# What Does Heme Oxygenase Ask of a Binder?

What is the target? It is heme oxygenase from Pseudomonas, an enzyme that breaks down heme; the sequence here may be one domain of it.

Target sequence: MLDEKSPPQQEKTAPGHVSLVLQELRQATAENHRGLERRLPFTSPELDLSVYTRLIKAYYGFYIPLEKVLDRFEGGHVTSSDRYKASALEDDLLALGMTTDEIQMLAQCPDLPDIQTHAQLMGVLYVIEGATLGGQVLRRIARDKLAIDEATGGKFLDVYGSATGRMWKAYLAQLAQVVAPAERHQVVSSALGIFVCFERWLEHSGVLLLKADCPVI

Where does the binder sit? Mostly against target helices. One stretch carries Ala30, His33, Arg34, Glu37 and Arg38; another runs from Tyr126 to Lys145 and is rich in arginine; a third includes Thr164, Gly165, Trp168, Lys169 and Leu172. The site therefore mixes greasy patches with a good deal of positive charge.

The binder is a 69-residue miniprotein, and this is the first baseline.

Starting design: MTEWLLKIMKEVIGEFFPNEEVQRRAKKILKALVDSEDGGDLFFWFFYLMDILLDDDDDDDDDDDDDPR

Its helix 1 lays Trp4, Ile8, Val12 and Phe16 along the target, with Glu11 and Glu15 forming salt bridges to arginines. Its helix 3 adds Phe43, Phe44, Phe47, Asp51 and Leu54. Every structure and every binding effect below comes from a model's scoring of predicted interfaces; nothing has been measured in a laboratory.

## 1. Glu11→Asp, Gly40→Ala, Leu54→Val and Arg69→Gln

Do these four mutations, made together, undermine what the baseline already does well against the target? Yes, the prediction is that they undermine it, and the baseline stays as it was. Glu11, on helix 1, holds salt bridges to the target's Arg140 and Arg143; Asp11 only grazes Arg140. Leu54, on helix 3, rests on Leu133, Gly165 and Trp168; Val54 keeps no steady contact. Residues 40 and 69 lie in loops and do little before or after. The pose also shifts, so the blame can't be divided, but both Asp and Val are shorter than what they replace and may simply reach less far.

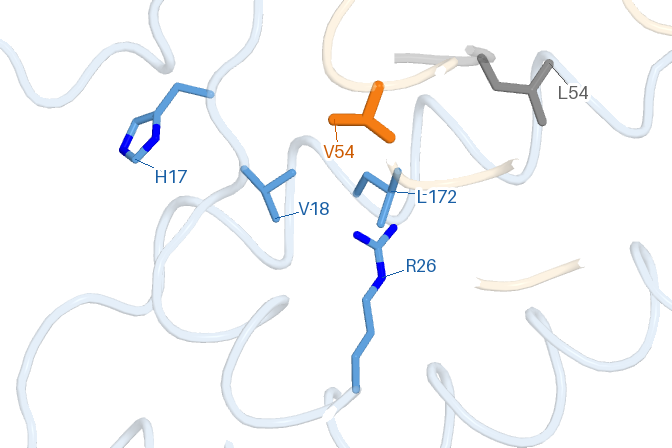
Close-up of Leu54→Val, with the old side chain in gray, the new one in orange and the target's His17, Val18, Arg26 and Leu172 in blue. Each close-up shows one of several predicted models, with close polar atoms joined by dashes; the text follows the consensus of the predictions, so the two can differ.

## 2. Val12→Asp

What is the expected binding outcome of this helix 1 mutation relative to the baseline? Likely severely impaired, so the baseline is unchanged. Val12 nestles against the target's Gln136, Val137 and Arg140. With Asp12 the model no longer settles on a trustworthy placement, so there are no new contacts to read. A likely reason is that a charged side chain is a poor substitute for a greasy one beside Val137, even with an arginine nearby.

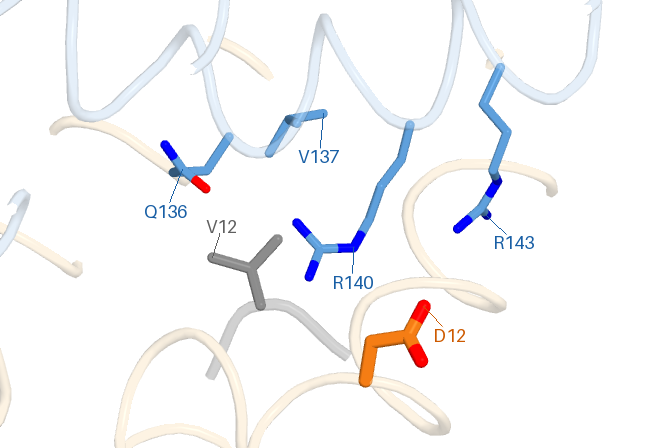
Close-up of Val12→Asp, the variant laid onto the earlier design's pose, with the target's Gln136, Val137, Arg140 and Arg143.

## 3. Phe43→Ile

True or false: this mutation at the start of helix 3 strengthens binding to the target? True, binding is predicted to improve, and Ile43 joins the baseline. Yet look at the contacts. Phe43 touches the target's Glu37, Thr43, Val137, Leu138 and Ile141, while Ile43 keeps only Val137. Binder Val12 also lets go of Val137, and the one gain is Phe44 reaching Glu37. The contacts don't explain the improvement, which is a useful warning against judging an interface by counting them.

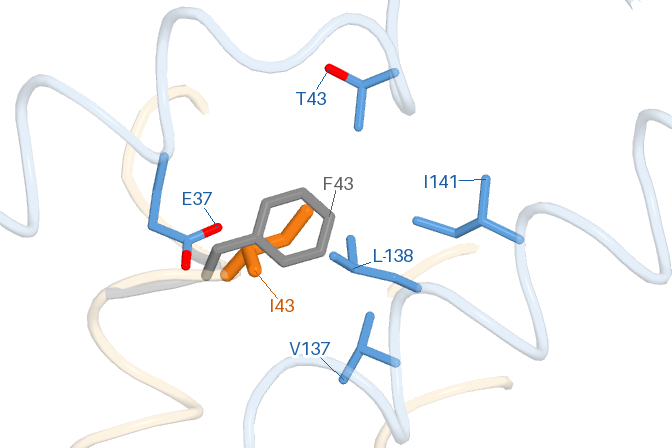
Close-up of Phe43→Ile, with the target's Glu37, Thr43, Val137, Leu138 and Ile141.

## 4. Ile8→Lys, Phe16→Glu, Asp38→Met and Leu54→Phe

Do these four mutations together undermine what the baseline already does well? Yes, and the predicted loss is large; none is kept. In the baseline, Ile8 sits on the target's Val137, Arg140 and Ile141, Phe16 covers Gln136 and Thr164, and Leu54 fills in around Leu133, Gly165, Trp168 and Lys169. Asp38, in a loop, merely brushes Val216. None of the replacements has a dependable position in the model. No single mutation can be blamed, though putting charge where Ile8 and Phe16 offer greasy surface probably hurts.

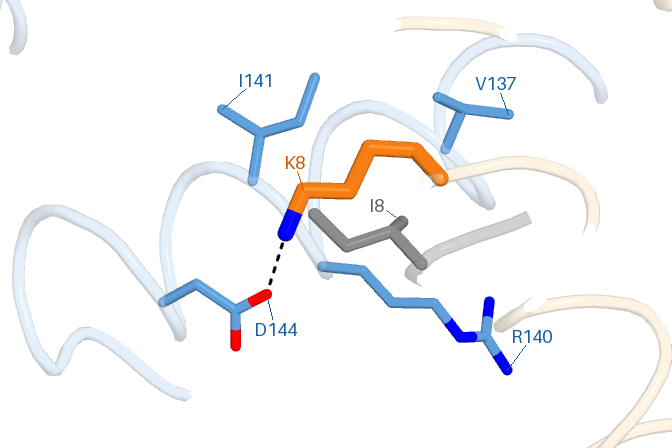
Close-up of Ile8→Lys, with the target's Val137, Arg140, Ile141 and Asp144.

## 5. Phe16→Ser, Phe44→Asn, Phe47→Val and Asp51→Leu

What is the expected binding outcome of this set relative to the baseline? Likely far weaker, and the baseline stands. Phe16 loses Gln136 and Thr164. On helix 3, Phe44 gives up Ala30, His33, Arg34 and Glu37; Phe47 gives up His33, Gly130 and Leu133; Asp51 gives up its salt bridge to Arg26 and its hold on Trp168. All four new residues are left without steady contact, and the pose shifts. The shared effect is plausibly a loss of aromatic bulk, but the four can't be separated.

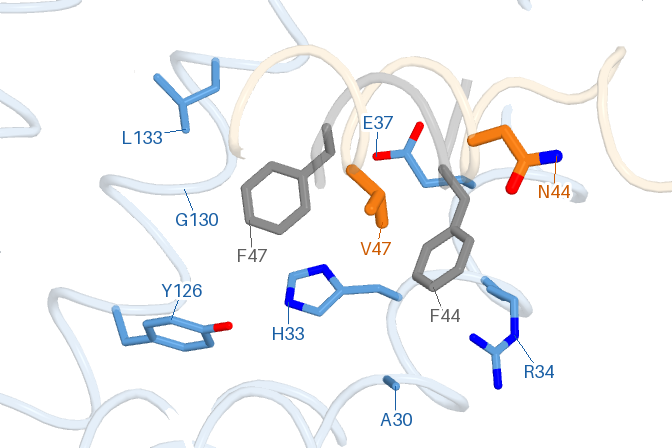
Close-up of Phe44→Asn and Phe47→Val, with the target's Ala30, His33, Arg34, Glu37, Tyr126, Gly130 and Leu133.

## 6. Phe44→Tyr

True or false: this single mutation on helix 3 strengthens binding to the target? False; binding is predicted to be essentially unchanged, and Phe44 stays in the baseline. Tyr44 touches the same four target residues as Phe44: Ala30, His33, Arg34 and Glu37. Around it, Asp41 leaves Arg34, Ile43 trades Val137 for Leu138, and the Tyr48 side chain drops its hydrogen bond to the backbone of Arg26. Tyr is Phe plus a hydroxyl, so keeping the aromatic ring probably keeps the fit.

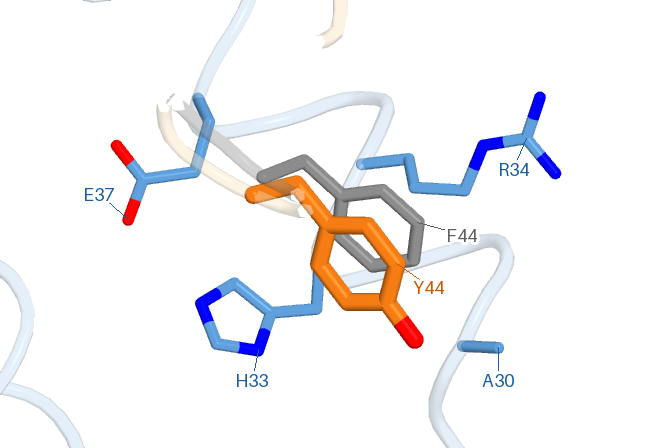
Close-up of Phe44→Tyr, with the target's Ala30, His33, Arg34 and Glu37.

## 7. Leu54→Ala

Does this mutation, alone this time, undermine what the baseline already does well? Yes, the model expects it to do so severely, and Leu54 remains. Leu54 presses on the target's Leu133, Gly165, Trp168 and Lys169; Ala54 only skims Trp168 and Lys169. The pose shifts too, with Met1 losing Thr43 and Val12 regaining Val137. Ala is nonpolar like Leu but much smaller, which suggests that this spot needs bulk as well as greasiness.

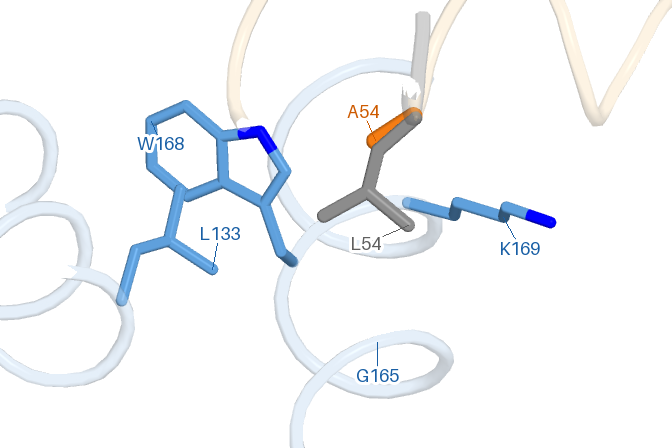
Close-up of Leu54→Ala, with the target's Leu133, Gly165, Trp168 and Lys169.

## 8. Asp51→Thr

What is the expected binding outcome of this helix 3 mutation relative to the baseline? Likely improved, so Thr51 is carried forward. Asp51 makes a salt bridge to the target's Arg26 and both bonds to and rests on Trp168. Thr51 swaps the salt bridge for a hydrogen bond to Arg26 and keeps its packing on Trp168. Giving up a salt bridge might look costly; perhaps an uncharged side chain with a methyl group is simply more at ease against the tryptophan.

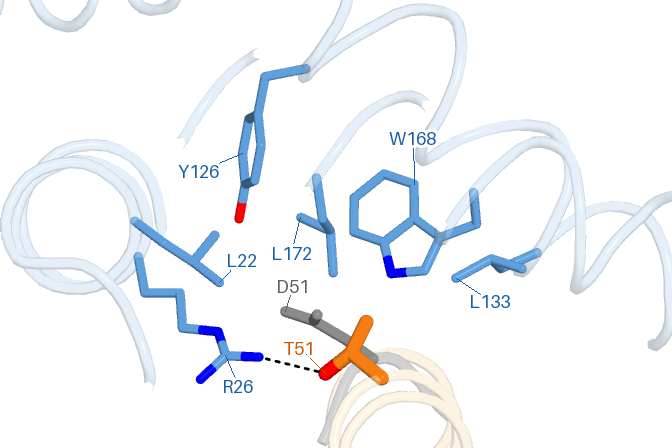
Close-up of Asp51→Thr, with the target's Leu22, Arg26, Tyr126, Leu133, Trp168 and Leu172.

## 9. Glu11→Asn

True or false: this helix 1 mutation strengthens binding to the target? False; binding is predicted to get weaker, and Glu11 stays. Its salt bridges to Arg140 and Arg143 vanish, leaving Asn11 a faint touch on Arg140. The Tyr48 bond to the Arg26 backbone goes as well. Asn has no negative charge to offer two arginines, which is the likeliest reason.

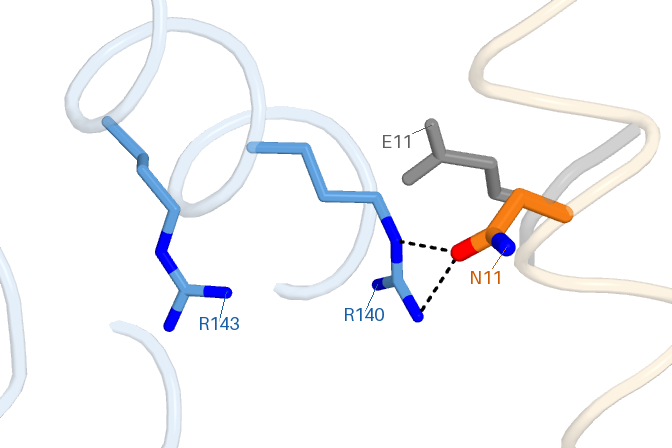
Close-up of Glu11→Asn, with the target's Arg140 and Arg143.

## 10. Phe44→Tyr, with Thr51 in place

Does this mutation undermine what the baseline already does well, now that residue 51 has changed? No, it is predicted to keep pace, and the baseline is not altered. Tyr44 still covers Ala30, His33 and Arg34 but loses Glu37, and Tyr48 again releases the Arg26 backbone. The retained aromatic ring probably matters more than the hydroxyl.

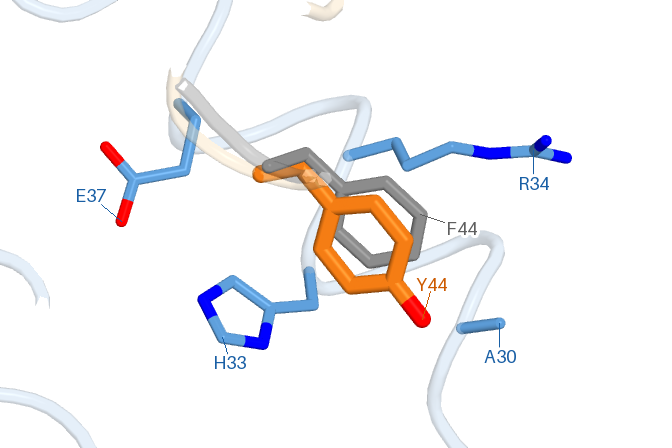
Close-up of Phe44→Tyr, with the target's Ala30, His33, Arg34 and Glu37.

## 11. Asp64→Gly

What is the expected binding outcome of this mutation, in the loop near the binder's end, relative to the baseline? Likely comparable, so Asp64 is retained. Neither Asp64 nor Gly64 has a steady contact with the target, which fits the flat result. The only listed change is the loss, elsewhere, of Tyr48's bond to the Arg26 backbone.

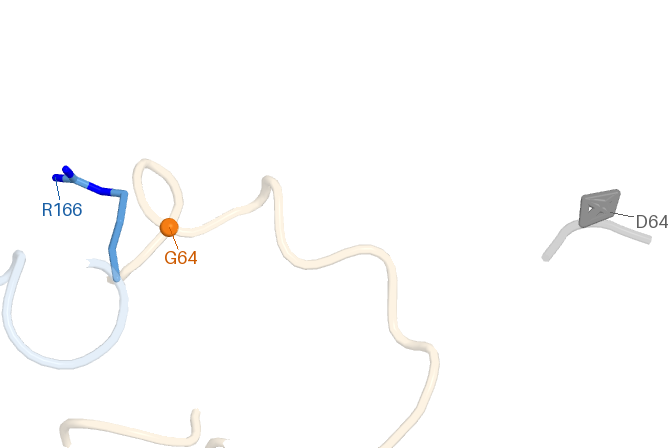
Close-up of Asp64→Gly, the old binder laid onto the new pose, with the target's Arg166.

## 12. Glu11→Tyr, Glu15→Trp, Phe44→Tyr and Leu54→Asp

True or false: these four mutations together strengthen binding to the target? False; binding is predicted to be much weaker, and the baseline holds. Glu11 and Glu15 make salt bridges to the arginines at 139, 140 and 143, and Leu54 fills its greasy pocket. After the change the model can't place any of the four with confidence. The loss is shared among them, but removing two negative charges that face arginines is a plausible contributor.

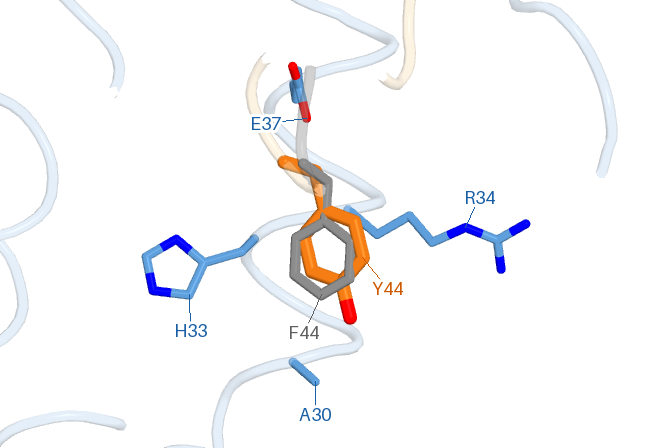
Close-up of Phe44→Tyr, with the target's Ala30, His33, Arg34 and Glu37.

## 13. Phe47→Trp

Does this helix 3 mutation undermine what the baseline already does well? No, it is expected to keep pace, and Phe47 stays. Trp47 holds on to His33, Gly130 and Leu133, then adds Tyr126 and a hydrogen bond to the backbone of Gly130. Tyr48 loses its bond to the Arg26 backbone. Both residues are large aromatics, so the site probably accepts either; the added contacts bring no predicted gain.

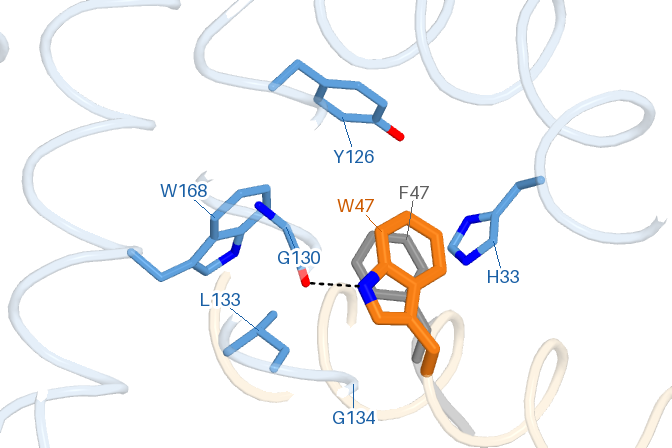
Close-up of Phe47→Trp, with the target's His33, Tyr126, Gly130, Leu133, Gly134 and Trp168.

## 14. Trp4→Tyr, Ile8→Leu, Phe44→Tyr and Asp55→Leu

What is the expected binding outcome of this group relative to the baseline? Likely improved, and all four mutations enter the baseline. Tyr4 keeps the hydrogen bond to the target's Asp144 but leaves Ile141 and Lys145. Leu8 covers the same Val137, Arg140 and Ile141 as Ile8. Tyr44 keeps Ala30, His33 and Arg34. The clearest local gain is on helix 3, where Asp55 only grazes Gly16 and Val18 while Leu55 settles onto both, and onto Leu172. A greasy side chain plausibly suits that patch better than an acid, but no round tests it alone, so the credit stays shared.

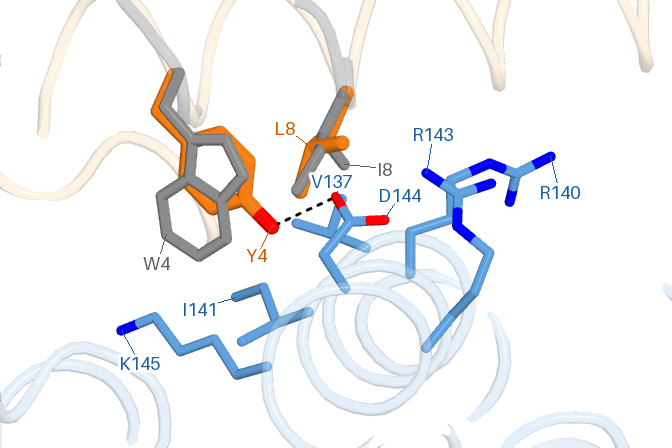
Close-up of Ile8→Leu and Trp4→Tyr, with the target's Val137, Arg140, Ile141, Arg143, Asp144 and Lys145.

## 15. Asp64→Gly, on the updated baseline

True or false: this loop mutation strengthens binding to the target? False; binding is predicted to be essentially unchanged, and Asp64 stays. Neither version touches the target steadily, and no other contact changes. A residue away from the interface has little direct say in it.

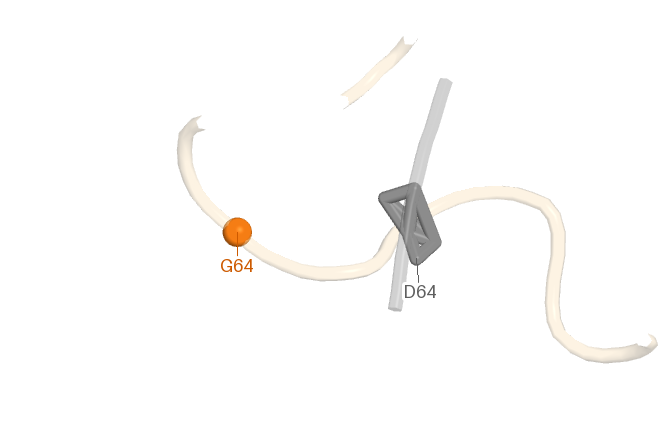
Close-up of Asp64→Gly, the old binder laid onto the new pose, with no target residue close enough to be drawn.

## 16. Glu37→Lys

Does this mutation on the binder's helix 2 undermine what the baseline already does well? No, it is predicted to keep pace, and the binder's Glu37 remains. Neither side chain has a steady partner on the target, so even a reversal of charge seems to matter little here. Elsewhere, Tyr44's backbone gains a hydrogen bond to the target's own Glu37, while Leu55 leaves Gly16 and Asp57 loses its salt bridge to Lys169.

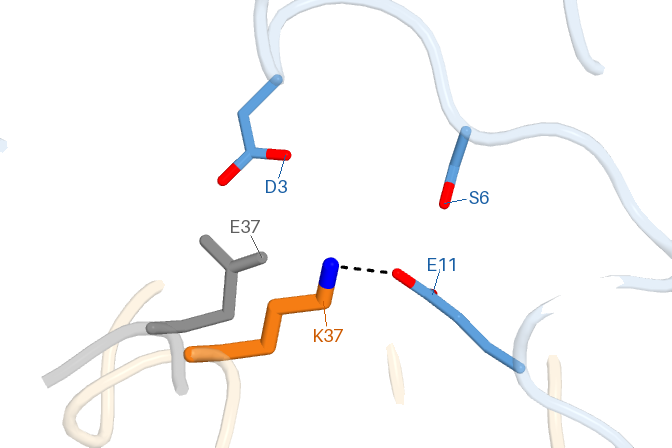
Close-up of the binder's Glu37→Lys, with the target's Asp3, Ser6 and Glu11.

## Where does this leave the design?

The overall best is the baseline set in round 14. It carries Tyr4, Leu8, Ile43, Tyr44, Thr51 and Leu55, and is predicted to bind far better than the starting design.

Final design: MTEYLLKLMKEVIGEFFPNEEVQRRAKKILKALVDSEDGGDLIYWFFYLMTILLLDDDDDDDDDDDDPR

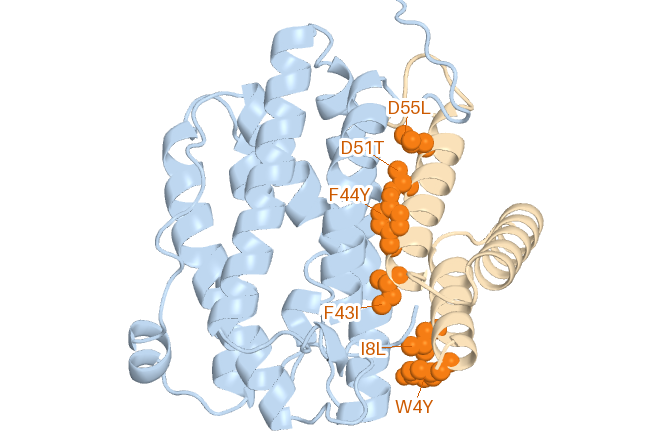
The whole final complex, with the target in pale blue, the binder in pale orange and the side chains that differ from the start as orange spheres.

## What does this target want from a binder?

The predictions favor a greasy spine flanked by well-placed negative charge. Position 54 wants leucine: alanine alone costs a great deal, and valine, phenylalanine and aspartate all appear in losing groups. Position 12 wants a nonpolar side chain, not an acid. Position 8 seems to accept isoleucine or leucine, while lysine appears only in a losing group.

Position 11 wants glutamate, facing Arg140 and Arg143; asparagine is predicted to be weaker, and aspartate and tyrosine fall in losing groups. Glu15 makes similar salt bridges, though its replacement was only tried in company.

Positions 44 and 47 favor large aromatics, with Phe or Tyr at 44 and Phe or Trp at 47 predicted to be about equal. Phe16 probably belongs with them, since serine and glutamate there both sit in losing groups. Position 43 favors isoleucine over phenylalanine, for reasons the contacts don't show, and position 51 favors threonine over aspartate. Leu55 and Tyr4 look promising but are untested alone.

What should be avoided? Charge or lost bulk in the greasy spine, and loss of the acid at position 11. Changes at positions 37 and 64, away from the target, are predicted to make little difference.